# Substitutions in a minibinder against SpsD

The target is the N-acetyltransferase domain of spore coat polysaccharide biosynthesis protein SpsD from Bacillus subtilis.

Target sequence: FELGPPEPGDTEAICELARDSFTKSRYFQDPHLSRDAANEIFQEWTRNNLNGRAAVNIVAKHNGEVIGYLQGLSRDDECILDLMAVKPGFEGKRIAFHLLANLIEQPETQKHRTVTAGTQLHNVRAIRLYERMGFTAEQSYYYYHIWPGKEAK

Starting binder sequence: SATIVKLPRFVILKFNKDDVIKANGRSIEEFFEEILKELDDDDDDDDDFRLPDNPSSEEGDKLFRRYQS

This is the structural model for those sequences.
Amino acid sequence: FELGPPEPGDTEAICELARDSFTKSRYFQDPHLSRDAANEIFQEWTRNNLNGRAAVNIVAKHNGEVIGYLQGLSRDDECILDLMAVKPGFEGKRIAFHLLANLIEQPETQKHRTVTAGTQLHNVRAIRLYERMGFTAEQSYYYYHIWPGKEAK
Amino acid sequence: SATIVKLPRFVILKFNKDDVIKANGRSIEEFFEEILKELDDDDDDDDDFRLPDNPSSEEGDKLFRRYQS
């Protein structure tokens, strides 16, 4: 496979990959949010990143097919790993490792001292890879979603 | 009253370039080359990234609000 910036024709393939790539996230884990809504959230989130929100977009391709991607944000004092996914069926090729390494080694990322990533605590595979690559777990917290239409008062 | 949903615990991880160089005594590139070799010599449990997640971001929260009311 090869890594490179997104091409204009990649947008729909990247967004389609995003729809079901983050099922351990809180948007898929909240029982009051439909699966369709979660699919749309990640698709639109990924599209907004491609349209200028993300400072770094990296695409992995195999024979011209999009098989993974990574989107990084540049914020004041850090680079934020916003979204990263690998297409089902392309495990065992170290695609996530290479996406992360490419992000960290880029000149744009090198101007920040810190790259920040996060995941659900139960995503053991992601955490193991991050720690192997030199990331250190620094804090954790719970998220709460509030659904006002179900208020008692 | 609002329904409150408690979601699974989220962890933040940070990569600090200077700390990694200091701890390993080599460049980031050399460090990653060594890690890749270790991954190739190990099992492939790190290759199942179908379900990566990231820090909660303002973008996700903005889009979520469409469905919150």

All structures and binding outcomes here are computed predictions, and none comes from a laboratory measurement.

## K14→G and D45→W

What happens when the starting binder, our first reference, takes glycine in its second strand and tryptophan in its third helix?

The mutant is predicted to be neutral and is not kept. Glycine gives up a salt bridge to target E78 but retains the backbone hydrogen bond to target T136, suggesting that the bridge is dispensable. Tryptophan, like the aspartate before it, only grazes target R125.

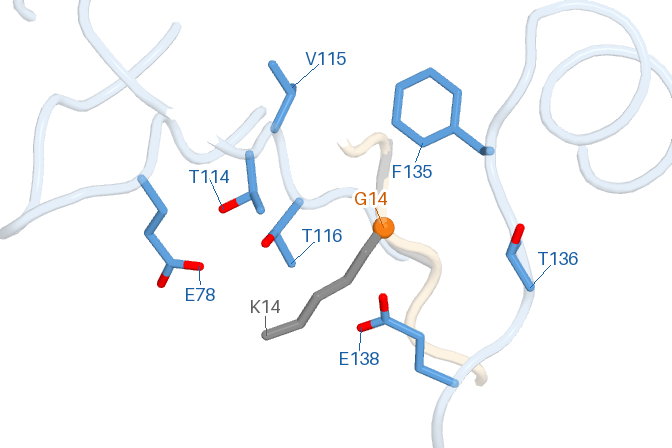
K14→G, with the old side chain gray, the new one orange, and target residues including E78, T136 and E138 blue. Here and below, any dashes link polar atoms that lie close in one sampled model; some don't hold up in repeat predictions, and the text doesn't count them.

## F10→N, E29→R and E59→V

How does the binder fare without a second-strand ring and two helical glutamates?

It is predicted to bind about as well, so the reference stands. Asparagine trades packing against target G118, T119 and Q120 for extra hydrogen bonding. Arginine turns a like-charge pairing with target E105 into a salt bridge, while valine forfeits one to target R53. Gains and losses may cancel.

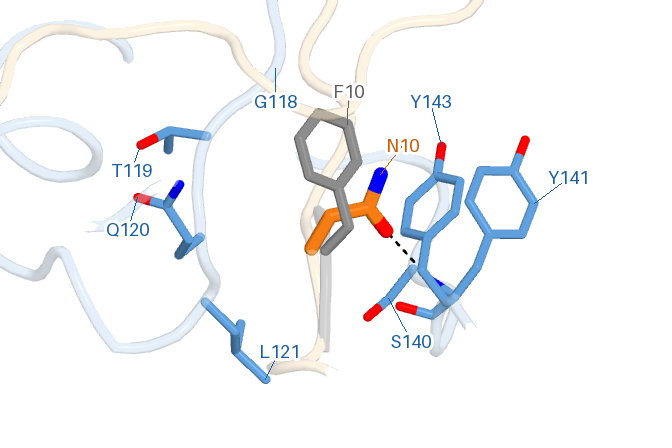
F10→N beside target T119, S140, Y141 and Y143.

## L7→M, I35→V and L51→N

What comes of replacing three branched hydrophobic residues?

The mutant is predicted to bind better and becomes the reference. In the loop after the first strand, flexible methionine keeps leucine's contacts with target R26, D30, Y143 and H145 but drops Q29 and Y144. Valine still meets target F97 and R132, and asparagine still meets target K24. Binder R50 gains a salt bridge to target E91, but the contacts do not clearly explain the improvement.

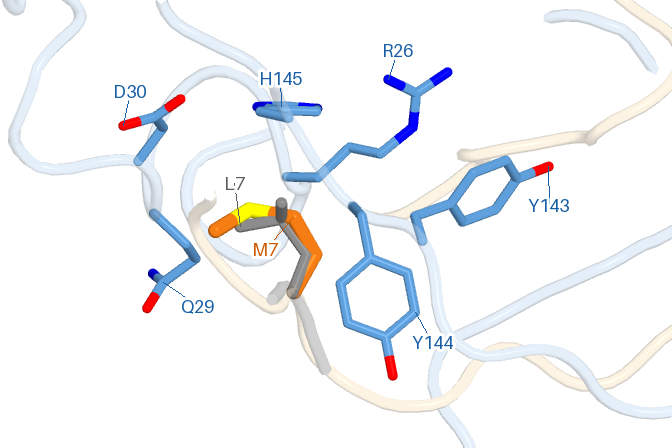
L7→M among target R26, D30, Y143 and H145.

## L36→F, D53→T, E59→D and Y67→E

What do three helix substitutions and a third-strand threonine do together?

They are predicted to be neutral and are set aside. Threonine leaves target S25 and Q120 to hydrogen-bond with the target backbone around D82. Phenylalanine adds target H98, aspartate preserves the salt bridge to target R53, and glutamate exchanges target I41 for W147.

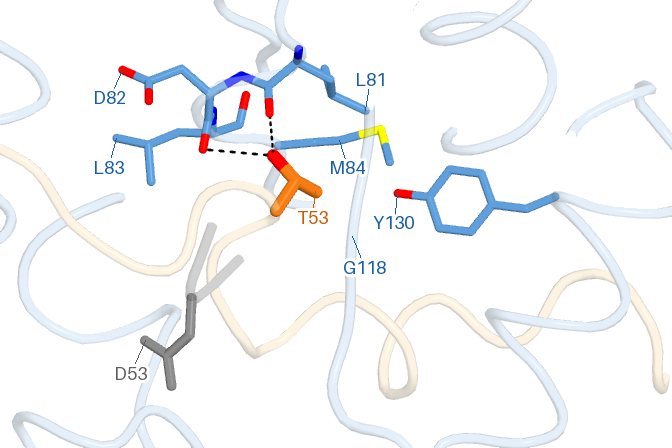
D53→T near target L81, D82, L83 and G118, with the old binder laid onto the new pose.

## K6→L and D48→K

Does it matter if the first strand loses a charge and the third helix has one reversed?

Predicted binding is about the same, and the reference stays. Leucine lies against target Y142 and Y144, as lysine's long chain does. Binder K48 keeps the backbone hydrogen bond to target N123 but loses packing against target N123, R125 and A126, apparently at little cost.

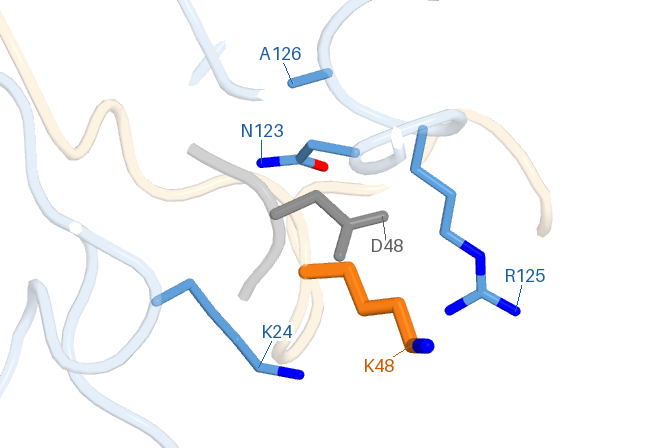
D48→K with target K24, N123, R125 and A126.

## K6→P, F10→Y and E29→K

How do proline and tyrosine in the strands combine with lysine in the second helix?

The combination is predicted to be neutral and is dropped. Proline retains target Y144 but loses Y142, while tyrosine adds target Q120 to the ring's contacts. Lysine removes a negative charge beside target E105, yet scarcely reaches that residue.

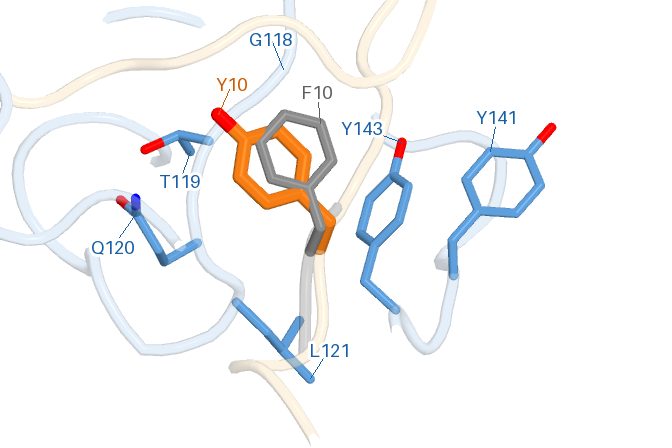
F10→Y near target G118, T119, Q120 and Y143.

## D18→A, E29→I and D48→S

What follows from removing three negative charges from the helices?

Predicted binding holds level, leaving the reference in place. Alanine loses the salt bridge to target R113, isoleucine touches target E105 without a like charge, and serine keeps only the backbone bond to target N123. None of these acids appears essential.

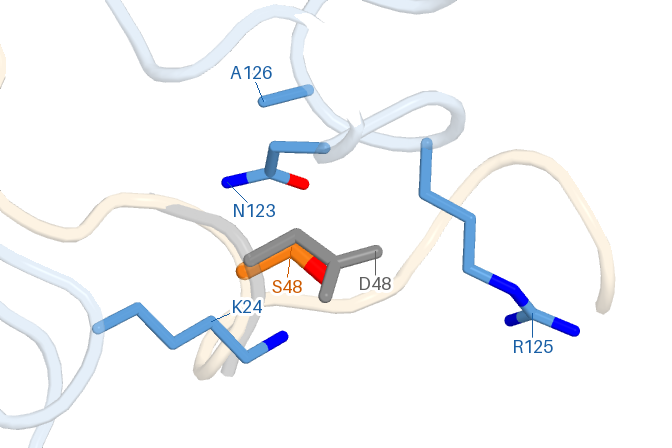
D48→S beside target K24, N123, R125 and A126.

## F10→N, I12→V and R50→M

What if two second-strand residues shrink and a third-helix arginine becomes methionine?

This mutant is predicted to be neutral and is not adopted. Asparagine again swaps some packing for hydrogen bonds, and valine preserves isoleucine's contacts. Methionine abandons the salt bridge to target E91 for a largely hydrophobic patch of target M84, A126, L129 and Y130, possibly an even trade.

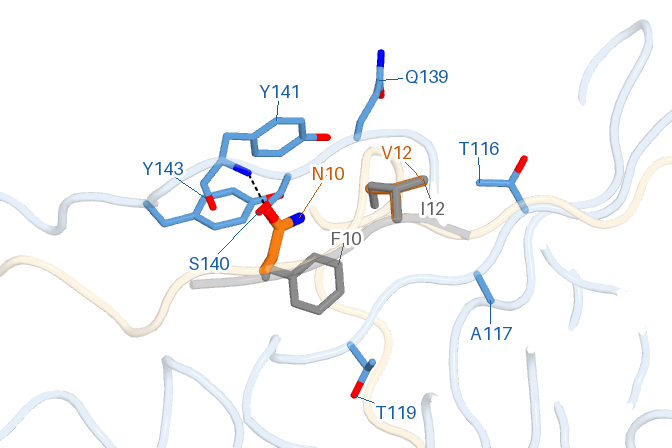
F10→N and I12→V alongside target Q139, S140, Y141 and Y143.

## A2→N and R9→G

What results from enlarging one loop residue and removing another's side chain?

The pair is predicted to be neutral, so neither is kept. Asparagine settles against target I146 and P148, which alanine only brushes. Glycine loses arginine's packing against target L121, S140 and Y142 but retains the backbone bond to L121, which may matter more.

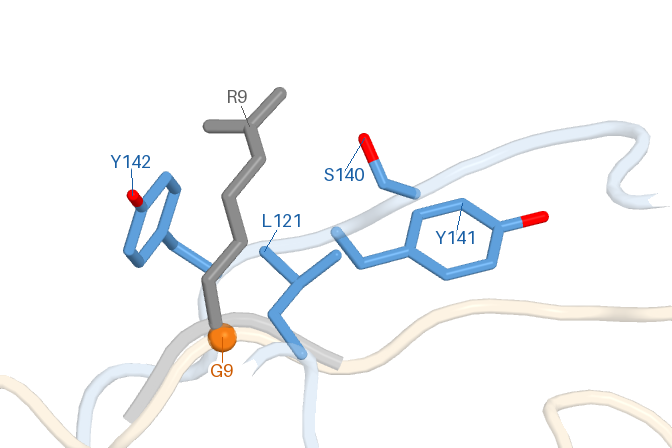
R9→G with target L121, S140, Y141 and Y142.

## F10→Y and D45→L

How does tyrosine in the second strand fare with leucine in the third helix?

The mutant is predicted to bind much like the reference, which stays. Tyrosine adds contact with target Q120, though its hydroxyl makes no hydrogen bond to the target. Leucine loses aspartate's salt bridge to target R125 and finds no lasting partner.

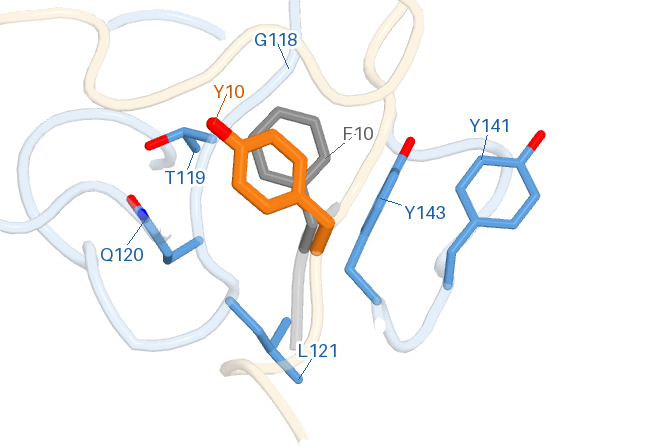
F10→Y among target T119, Q120, Y141 and Y143.

## V5→T and K14→R

Do two conservative strand substitutions change anything?

They are predicted to be neutral and are not carried forward. Threonine, branched like valine, maintains the backbone bond to target H145. Arginine moves the salt bridge from target E78 to E138 and hydrogen-bonds to target T116, with backbone pairing intact.

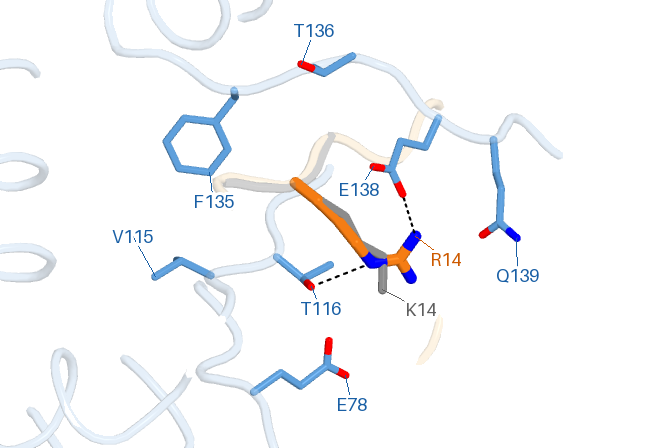
K14→R near target E78, T116, T136 and E138.

## F10→Y and P52→Q

What happens when tyrosine is paired with glutamine in the third strand?

The pair is predicted to be beneficial and enters the reference. Proline touches target F22 but has no backbone NH to donate. Glutamine pairs its backbone with target M84 and hydrogen-bonds to target T119 and Y130, while nearby binder R50 pairs with target V86. Tyrosine now hydrogen-bonds to target Q120 and the backbone of target R26.

Since earlier F10→Y mutants are predicted to be neutral, glutamine's strand pairing is a plausible cause, but no mutant isolates it.

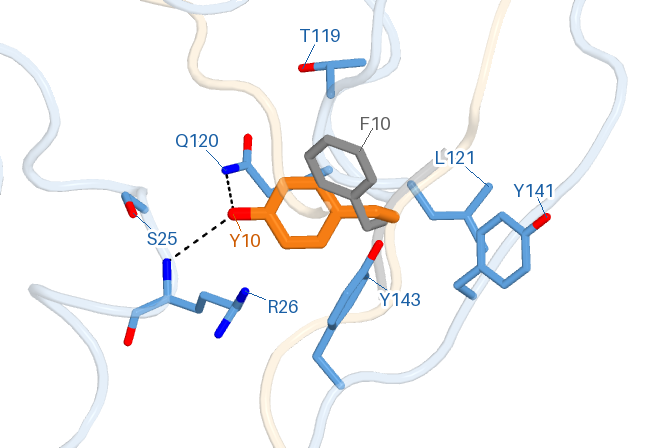
F10→Y beside target R26, T119, Q120 and Y143.

## K14→W, F15→H, N54→K and E59→Y

How does the binder respond to three new rings and a loop lysine?

It is predicted to bind far worse, and the reference is retained. Histidine puts a polar ring beside hydrophobic target I104 and F135 and loses phenylalanine's packing against target M133. Lysine forfeits asparagine's hydrogen bonds to target D82. Tryptophan and tyrosine remove salt bridges to target E78 and R53, respectively. Earlier mutants tolerate losing those bridges, so suspicion falls more on binder positions 15 and 54.

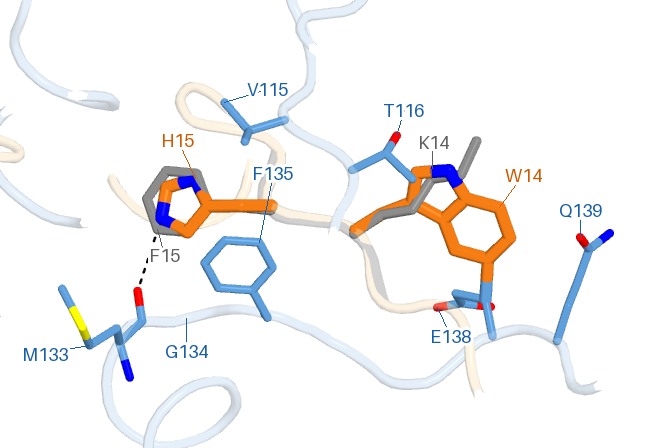
F15→H and K14→W with target T116, M133, F135 and E138.

## K14→T and G60→L

What do threonine in the second strand and leucine in the fourth helix bring?

This mutant is predicted to be strongly deleterious and is discarded. Threonine loses the salt bridge to target E78, but so does the earlier, tolerated K14→G. Leucine replaces glycine's backbone hydrogen bond to target Y27 with bulk against target Y27 and W45, and binder Y10 loses its bonds to target R26 and Q120. Crowding at binder position 60 is a possible, unproven cause.

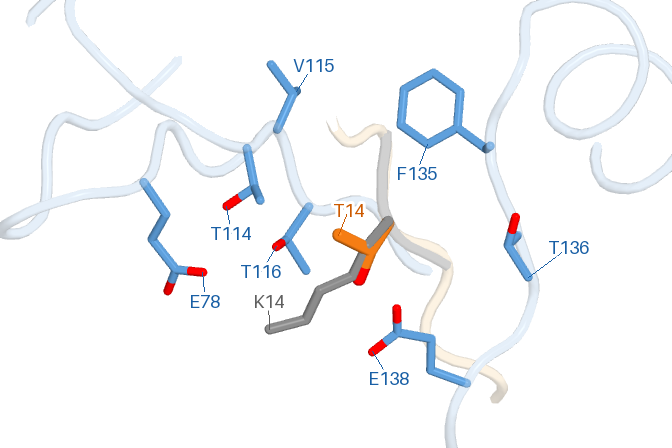
K14→T near target E78, T114, T136 and E138.

## L13→F, F32→W and S56→Y

What is the effect of larger, aromatic side chains in a strand, a helix and a loop?

The mutant is predicted to bind worse and is not kept. Phenylalanine adds target I127 and E131 to leucine's contacts, while tryptophan loses target E105. Tyrosine gives up serine's hydrogen bond to target Y143 for glancing contacts. The added bulk may fit poorly, though no single site can be blamed.

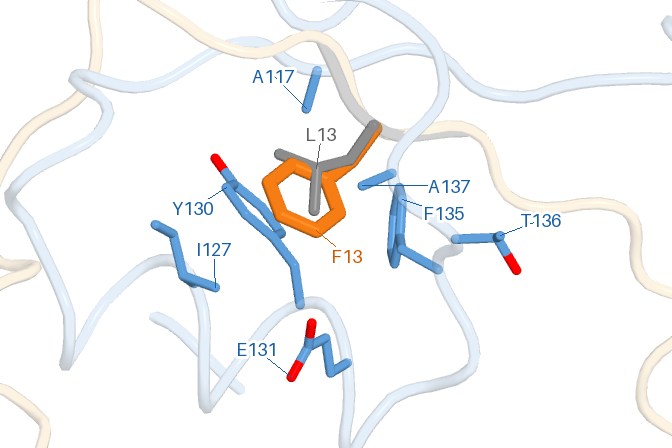
L13→F among target I127, Y130, E131 and F135.

## K6→L, F15→A and R66→M

What if two basic residues turn hydrophobic and a second-strand ring becomes a methyl group?

The set is predicted to be deleterious, so the reference stands. Leucine keeps lysine's contacts, but alanine loses target I104, M133 and G134, and methionine loses the salt bridge to target E44. Both mutants lacking binder F15 fare worse, suggesting that its ring matters, although neither changes it alone.

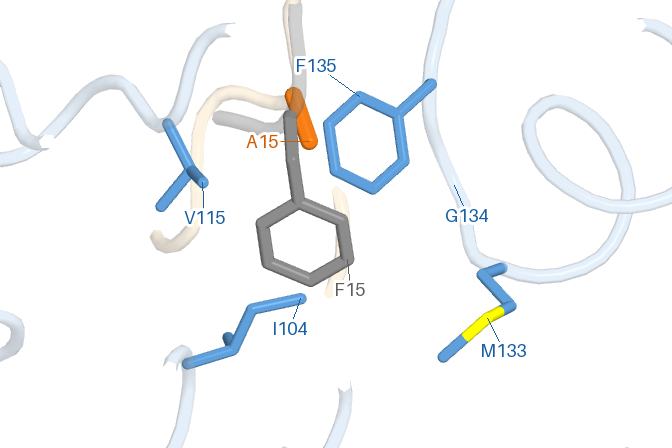
F15→A beside target I104, V115, M133 and F135.

## A2→N, K17→R, D45→L and D53→E

How do asparagine and leucine fare alongside two substitutions that preserve charge?

The mutant is predicted to bind better and becomes the reference. In the first helix, arginine keeps lysine's bonds, adds hydrogen bonds to the backbone of target I104 and T109, and rests against target I104, Q110 and R113. Its guanidinium group is well suited to engaging several carbonyls.

Asparagine gains backbone pairing with target K150, leucine reaches target R128, and glutamate loses a hydrogen bond to target S25. Arginine is a plausible contributor, but the credit belongs to the set.

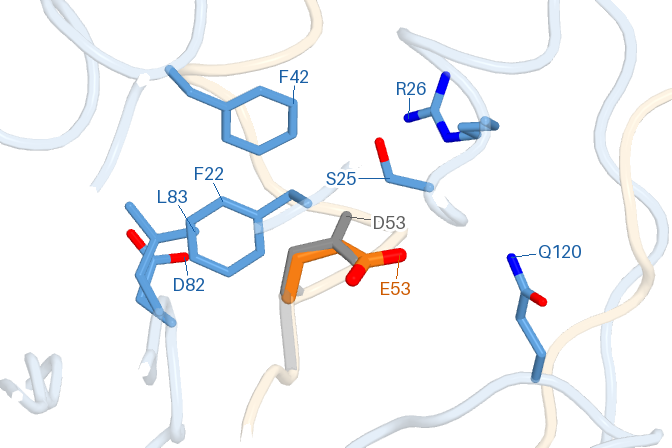
D53→E near target F22, S25 and F42.

## N16→D, F32→L and S56→Q

What comes of a strand acid, a smaller helix residue and a longer loop residue?

They are predicted to be neutral, and the reference is unchanged. Aspartate gains a salt bridge to target R113, while glutamine loses serine's hydrogen bond to target Y143. Leucine covers the same target patch as phenylalanine, including A101, I104 and M133, so a ring seems unnecessary there.

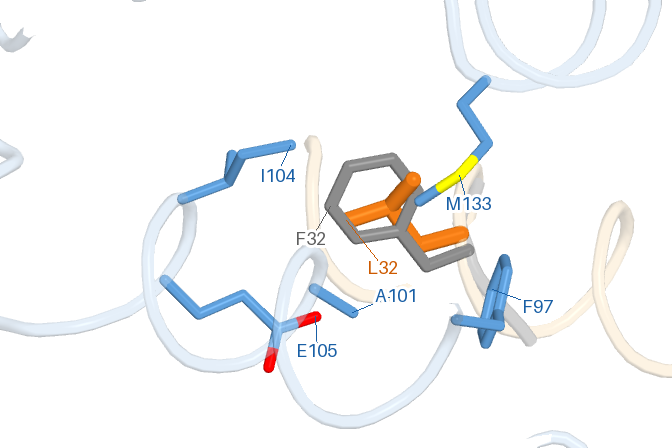
F32→L with target A101, I104, E105 and M133.

## The resulting binder

The best design overall carries A2→N, L7→M, F10→Y, K17→R, I35→V, D45→L, L51→N, P52→Q and D53→E, and is predicted to bind far better than the start.

Final binder sequence: SNTIVKMPRYVILKFNRDDVIKANGRSIEEFFEEVLKELDDDDDLDDDFRNQENPSSEEGDKLFRRYQS

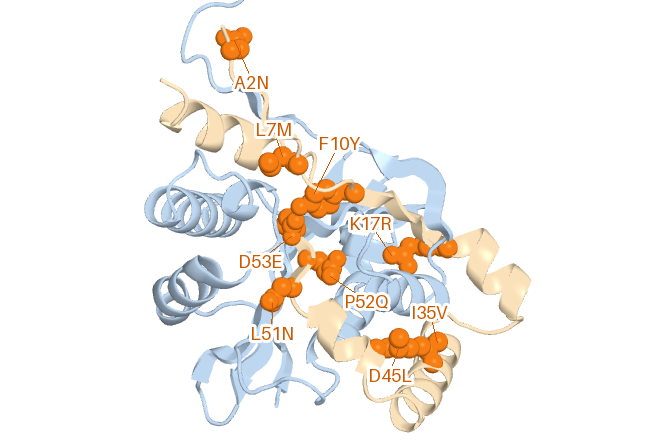
The final complex, with the target pale blue, the binder pale orange and the side chains that differ from the start as orange spheres.

## What this target wants

The predictions favor a binder that pairs its backbone with the target's strands. Binder residues 3 to 15 run along target V115 to L121 and T136 to W147, while binder R50, Q52 and N54 pair with target V86, M84 and D82.

Favored designs add hydrogen-bonding side chains, with tyrosine at binder position 10, arginine at 17 and glutamine in place of proline at 52. They keep hydrophobic binder L13, F15 and either phenylalanine or leucine at 32 against the surface formed by target I104, Y130, M133 and F135. Binder positions 6, 9, 29, 45 and 48 appear tolerant, and individual salt bridges often seem expendable.

The predictions disfavor combinations that make binder F15 small or polar, replace N54 with lysine, put leucine at G60, or introduce larger aromatics at 13, 32 and 56. Each of these warnings rests on mutants with several substitutions, so the share of any one position remains an inference.